# Substitutions in a nanobody against an ABC transporter domain-containing protein

The target was an ABC transporter domain-containing protein: MTITATSTSAPETERVEPEVLLDVRAISKSFGGRVVLNDMSMRVHAGEVVAFLGANGSGKSTTLRAVNGLIEADSGDIEITGVRLNEASSARKAEARRAAATVFQKIHLVPRRTALQNVCAGGFSRLPAWRSIPPLFGDELKEEAMACLERVGLADRAHDKAGSLSGGQQQRVAIARALCQRPRMILADEPVSALDPRAADDVMRLLRQLAVEEGLGVAAVLHQPQLARLYADRVIGLRDGHLVFDCPTAELDDTELAALYL

The starting nanobody, numbered sequentially along its chain, was: EVQLVESGGGVVQPGGSLRLSCAASGFTDPIFTMYWYRQAAGIERELIARIGTLGYEYYVDSVKGRFTISRDNSENTMYLQMNSLRAEDTGLYYCAALTLSPNVREVWRYWGQGTLVTVSS

Predicted complex (target, then binder):
């Protein structure tokens, strides 16, 4: 019997599982005997916007700060892009944390430097230490920083001093600086709380676009559930340091949401 | 129709250079990452480089410093500049692309047909 080969020239398409970029497993944290996180677990996938909701003091920002290293969890594990932080060398840990760029409510731009200069600082971690000194910047870093500014809609303001920009524009520069770090995810700690409603909407839309179009993971602490409903793929509800729910945004009901604040 | 079309393969001497291209067309969902894979005879495809739309690059150790990946988002085309080629670089080079379908949050991988690179003394 002769076996006849069939044509197989068509492209080979397959569904893949989204990469897990952040895996927080059972972390706990106390400050001065006051428990702020208790057995907290969560994940962020590539291309996913995850919103943290809950009352002040519920542990939202503490979770992100444990991930980026601003605080050290008392127990539990954190894994960033497959690197378990508890088991990694200091160099490996620092590299893994660079994959998770942070954007803060209080914008920590250098007001007397230009938007472009501020964005370039995001790329310093990829340079040898001697090239991080300002006059030693390569043209390649400046081109990358300009591309990051273009991505956030501020290429035309690249040479303006950061202090002359509006709060919403400053937050977009901070996002561009985060992008220049070449991250896999953005941790946004109350990124829009100090902004007027239009600027807040613009910033959240930008974060959503970055997730969808660049495949970044985004974890954002939000105080306004309506922004989570518009821009998040999943919502995580925290109360008194405990996970109350973790669900797709489309499945969030008003009863569960109200329970976070009781 | 969704297509990834590789070009630029050929025969080259050790130490030589080649530039591969991958043109993407027909995509309705955003392509957030593009890849070059290599398949030597009798071996599974292996990732050698990837690039996102913001230009962040990854290379496996065996090609770092010799290969440069780049992307022209306006033409939806990716390139691989291969310098200092070695005999072990011989193989079929595939382009791949990842998309995200935002409504159902599904990630899909698409493949090209491959372009042959032969490094022979």
């Amino acid at each position: 019997m002769t076996i006849t080969a069939t044509s197989t020239s068509a492209p080979e398409t397959e569904r893949v599982e989204p990469e897990v970029l952040l895996d927080v497993r059972a972390i706990s944290k106390s400050f001065g005997g006051r428990v702020v996180l208790n057995d907290m677990s969560m994940r962020v996938h590539a291309g996913e916007v995850v919103a943290f909701l809950g009352a002040n003091g519920s542990g939202k920002s503490t979770t992100l700060r444990a991930v980026n290293g601003l605080i050290e969890a008392d127990s539990g594990d954190i894994e960033i892009t497959g690197v378990r932080l508890n088991e990694a060398s200091s160099a490996r840990k620092a590299e893994a944390r660079r994959a998770a760029a942070t954007v803060f409510q209080k914008i920590h731009l250098v007001p007397r430097r230009t938007a472009l200069q501020n964005v370039c600082a995001g790329g310093f971690s990829r340079l040898p230490a001697w090239r991080s000194i300002p006059p030693l910047f390569g043209d390649e870093l400046k081109e990358e920083a300009m591309a990051c500014l273009e991505r956030v809609g501020l290429a035309d303001r690249a040479h303006d001093k950061a202090g002359s920009l509006s709060g919403g524009q400053q937050q977009r520069v901070a996002i561009a600086r985060a992008l220049c770090q070449r991250p896999r995810m953005i941790l946004a700690d109350e990124p829009v709380s100090a902004l007027d409603p239009r600027a807040a909407d613009d910033v959240m839309r930008l974060l959503r676009q970055l997730a969808v179009e660049e495949g970044l993971g985004v974890a954002a602490v939000l105080h306004q559930p309506q922004l989570a409903r518009l821009y998040a793929d999943r919502v995580i509800g925290l109360r008194d340091g405990h996970l109350v729910f973790d669900c797709p945004t489309a499945e969030l009901d008003d009863t569960e949401l109200a329970a976070l604040y009781l | 129709e969704v297509q990834l079309v590789e070009s630029g393969g050929g025969v080259v001497q050790p130490g030589g250079s080649l530039r591969l291209s991958c043109a993407a067309s027909g995509f309705t969902d955003p392509i957030f990452t593009m890849y070059w894979y290599r398949q030597a005879a009798g071996i599974e495809r292996e990732l050698i480089a990837r690039i996102g739309t913001l230009g962040y690059e990854y290379y496996v150790d065996s090609v770092k410093g010799r290969f440069t990946i780049s992307r022209d988002n306006s033409e939806n085309t990716m390139y691989l500049q291969m310098n200092s080629l070695r005999a072990e670089d011989t193989g079929l080079y595939y382009c791949a692309a990842l998309t995200l379908s935002p409504n159902v949050r599904e990630v899909w991988r698409y493949w090209g047909q491959g372009t042959l690179v032969t490094v022979s003394s």

Every structure and binding outcome described here was predicted by computer, and none was measured.

## Trp108→Gln

The first design, Trp108→Gln in the binder's CDR3, was predicted to weaken binding. Tryptophan had lain against target Thr13, Glu14 and Arg15, whereas the glutamine variant could not be placed reliably. The smaller, polar side chain probably covered that strand less well, and the starting nanobody remained the parent sequence.

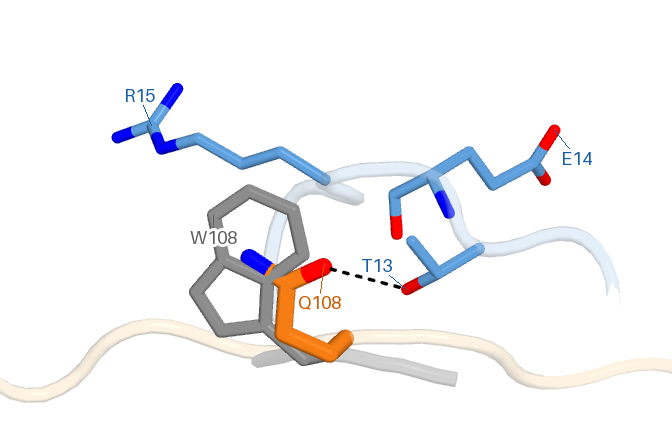
Trp108→Gln beside target Thr13, Glu14 and Arg15, with the old side chain gray, the new one orange and target residues blue. Each close-up shows one of several predicted models, with close polar atoms joined by dashes; a bond that most other predictions lack is treated as absent in the text.

## Leu54→Asp

In CDR2, Leu54→Asp came out behind in the prediction. Leucine had rested against target Leu179 and Glu214, and aspartate left the binding geometry uncertain. A carboxylate would plausibly suit neither a hydrophobic neighbor nor an acidic one.

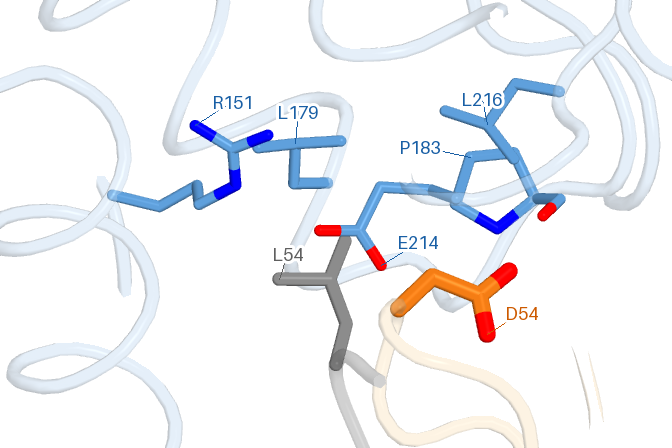
Leu54→Asp, overlaid on the parent's pose, near target Leu179, Glu214 and Leu216.

## Leu54→Glu and Glu106→Arg

Pairing Leu54→Glu with Glu106→Arg was computed to be unfavorable. Binder Leu54 had contacted target Leu179 and Glu214, and binder Glu106 had contacted target Arg15. Each substitution could have brought like charges together, but with two changes and no dependable structure, neither could be singled out.

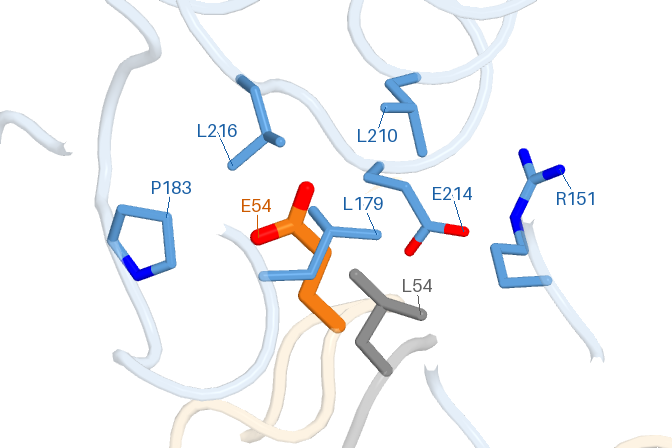
Leu54→Glu, overlaid on the parent's pose, near target Leu179, Glu214 and Leu216.

## Thr53→Ser

Thr53→Ser in CDR2 was predicted to strengthen binding, and this design became the parent sequence. Both residues hydrogen-bonded to target Glu214. Nearby, binder Leu54 gained contact with target Leu216, while binder Tyr56 lost its packing against target Arg182. Removing threonine's methyl group may have let the loop settle differently.

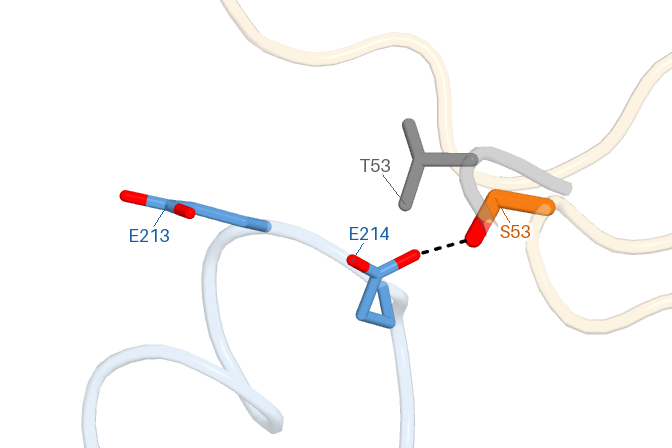
Thr53→Ser beside target Glu213 and Glu214.

## Trp108→Tyr

The design carrying Trp108→Tyr was predicted to bind more weakly. In the parent sequence, tryptophan spanned target Glu14 and Arg15, but tyrosine reached only Arg15. This suggested that the breadth of the indole mattered, beyond its being aromatic.

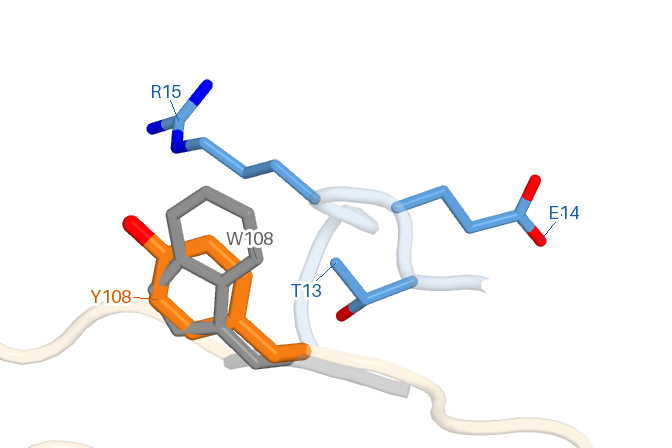
Trp108→Tyr beside target Thr13, Glu14 and Arg15.

## Leu54→Ile

Leu54→Ile was predicted to be damaging. Isoleucine kept the contact with target Glu214 but traded Leu216 for Leu179, and binder Tyr56 returned to target Arg182. Since the two side chains share size and hydrophobicity, the position of the branch was the likely cause.

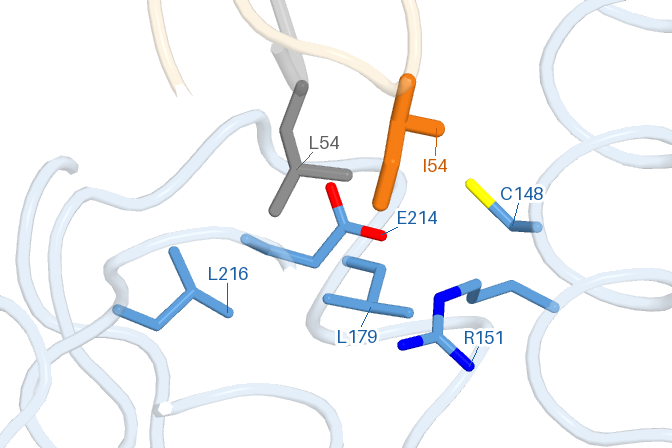
Leu54→Ile among target Leu179, Glu214 and Leu216.

## Trp108→His

With Trp108→His, the design came out far behind in the prediction. Tryptophan's packing on target Glu14 and Arg15 gave way to a complex with no trustworthy arrangement. Like glutamine and tyrosine, histidine offered less surface, although the contacts did not explain why it fared so poorly.

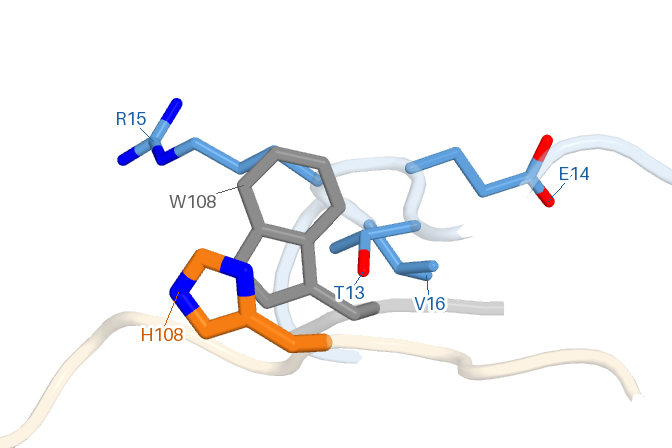
Trp108→His along target residues Thr13 to Val16.

## Tyr56→Arg

Tyr56→Arg in CDR2 was predicted to be advantageous and joined Ser53 in the parent sequence. Tyrosine had leaned on target Arg184. Arginine preserved that contact, reached target Ala99 and hydrogen-bonded to the backbone of target Arg182. The backbone of binder Gly55 also bonded to Arg182, and binder Leu54 met target Pro183. A long hydrogen-bond donor apparently helped seat the whole segment.

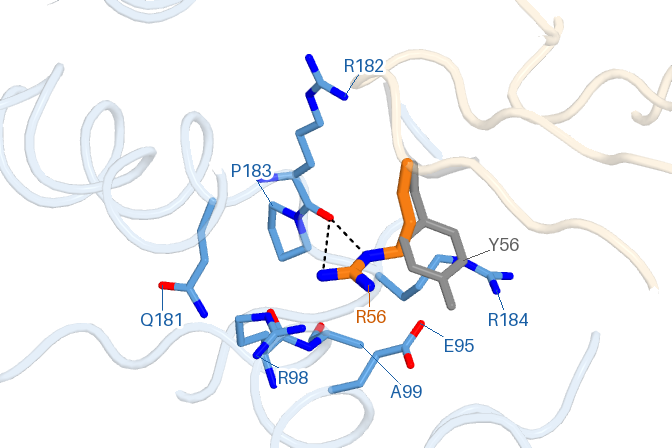
Tyr56→Arg among target Glu95, Ala99, Arg182 and Arg184.

## Tyr58→Glu

Further along CDR2, Tyr58→Glu was computed to be favorable and was carried forward. Tyrosine had made no lasting contact, whereas glutamate formed a salt bridge with target Arg184. An acid may have been especially welcome because binder Arg50 also lay near that positive charge. In the framework, binder Trp111 gained a hydrogen bond to target Glu14.

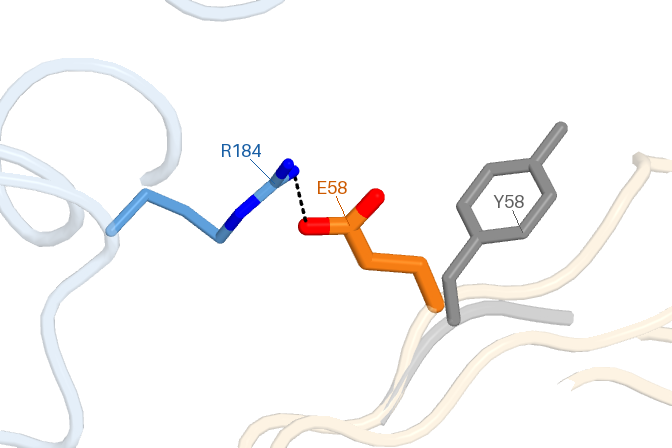
Tyr58→Glu beside target Arg184.

## Leu100→Ile

Leu100→Ile in CDR3 left predicted binding about level, so the parent sequence stood. Leucine had sat against target Gly47 and Val212, while isoleucine only grazed those residues, Ala211 and Gly215. The looser packing carried no evident cost.

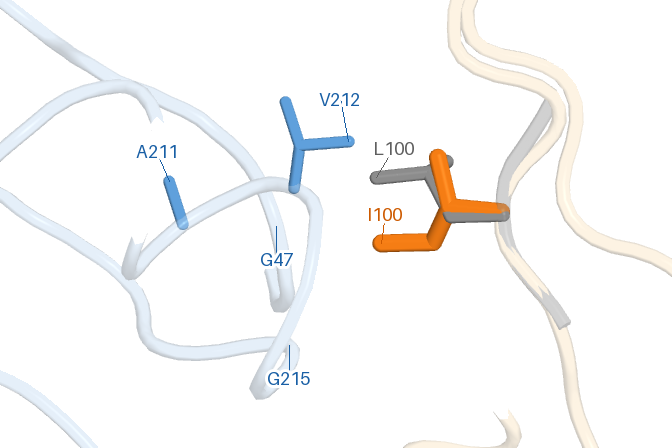
Leu100→Ile near target Gly47, Ala211, Val212 and Gly215.

## Leu54→Asn and Arg109→Thr

Together, Leu54→Asn and Arg109→Thr were predicted to weaken binding greatly. Binder Leu54 had nestled against target Pro183, Glu214 and Leu216. In CDR3, Arg109 had packed against target Glu14 and Val16, holding Glu14 through both a salt bridge and a backbone hydrogen bond. No reliable pose emerged for the variant. Losses of hydrophobic packing and charge pairing were both plausible, but their shares could not be separated.

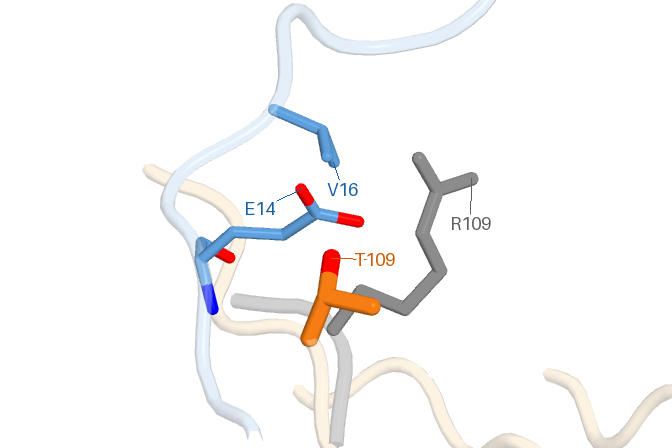
Arg109→Thr, overlaid on the parent's pose, beside target Glu14 and Val16.

## Leu98→Glu

Leu98→Glu in CDR3 was predicted to be tolerated, with no clear gain, and the parent sequence stayed as it was. Either side chain merely brushed target Val16, which may explain why a charge was accepted. Binder Arg109 lost its packing against target Glu14.

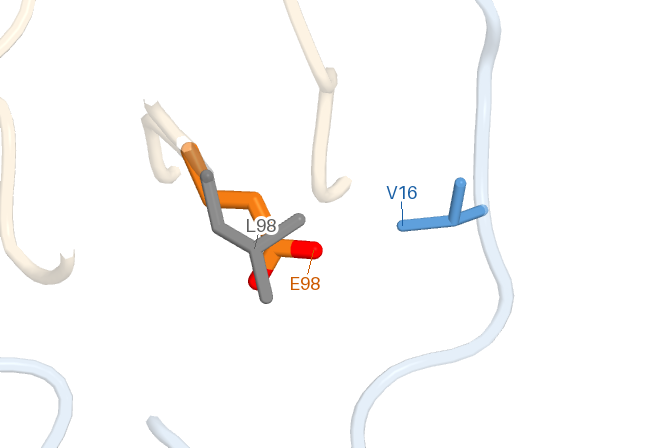
Leu98→Glu near target Val16.

## Leu98→Glu and Leu100→Ile

The design combining Leu98→Glu and Leu100→Ile came out ahead in the prediction and became the parent sequence. Binder Glu98 still only skimmed target Val16, and Ile100 kept leucine's packing on target Val212 but not on Gly47. Binder Arg56 and Arg109 lost packing against target Arg182 and Glu14, respectively, and binder Arg105 lost its hydrogen bond to the Gly47 backbone. These contacts did not explain why two individually neutral substitutions helped together.

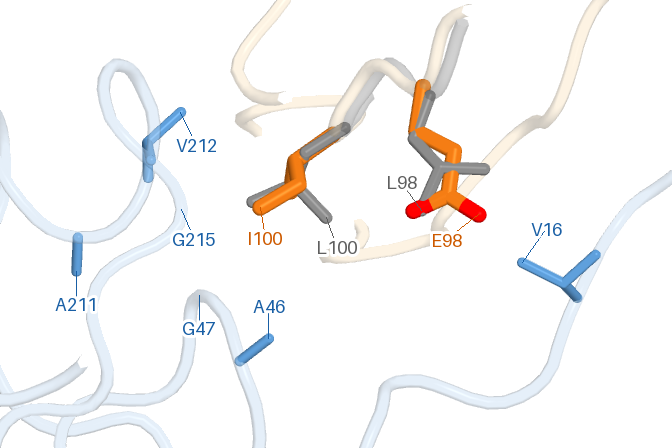
Leu98→Glu and Leu100→Ile near target Val16, Gly47 and Val212.

## Val107→Ile

Val107→Ile in CDR3 was computed to be roughly neutral and was not kept. Both residues made a backbone-to-backbone hydrogen bond with target Val16 and lay against Val16 and Pro18, so the extra carbon seemed to add little. Binder Arg105 regained its bond to target Gly47.

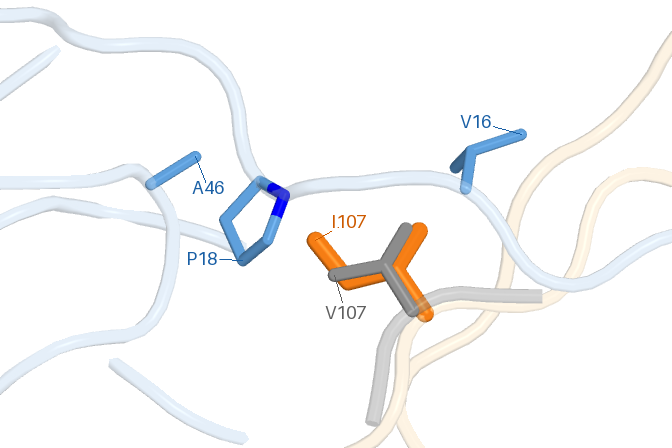
Val107→Ile beside target Val16, Pro18 and Ala46.

## Thr53→Ser, Tyr56→Arg, Tyr58→Glu, Leu98→Glu and Leu100→Ile

The best design overall carried these five substitutions. It had a confidently modelled interface and was predicted to bind far more tightly than the starting nanobody.

Its sequence was: EVQLVESGGGVVQPGGSLRLSCAASGFTDPIFTMYWYRQAAGIERELIARIGSLGREEYVDSVKGRFTISRDNSENTMYLQMNSLRAEDTGLYYCAAETISPNVREVWRYWGQGTLVTVSS

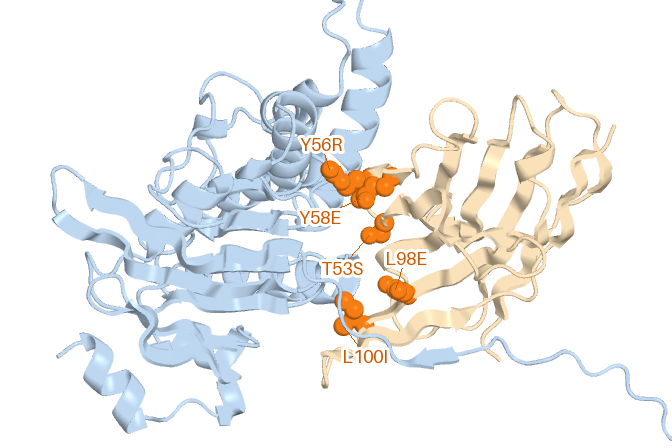
The final complex, with the target pale blue, the binder pale orange and the substituted side chains as orange spheres.

## What the predictions favored

Along the target segment from Glu12 to Pro18, the predictions favored backbone pairing through binder Val107, Arg109 and Trp111, with a broad tryptophan at 108. Binder Glu106 paired with target Arg15, and position 107 accepted valine or isoleucine.

Around target Glu214 and Leu216, they favored a small hydroxyl at binder position 53 and leucine at 54. Complementary charges completed CDR2: in the final model, binder Arg56 formed a salt bridge with target Glu95, and binder Glu58 with target Arg184. Glutamate at binder position 98 and isoleucine at 100 helped only as a pair.

The predictions disfavored smaller side chains at binder position 108, and aspartate or isoleucine at 54. Glutamate or asparagine at 54, arginine at 106 and threonine at 109 also called for caution, although each had been tried only alongside another substitution.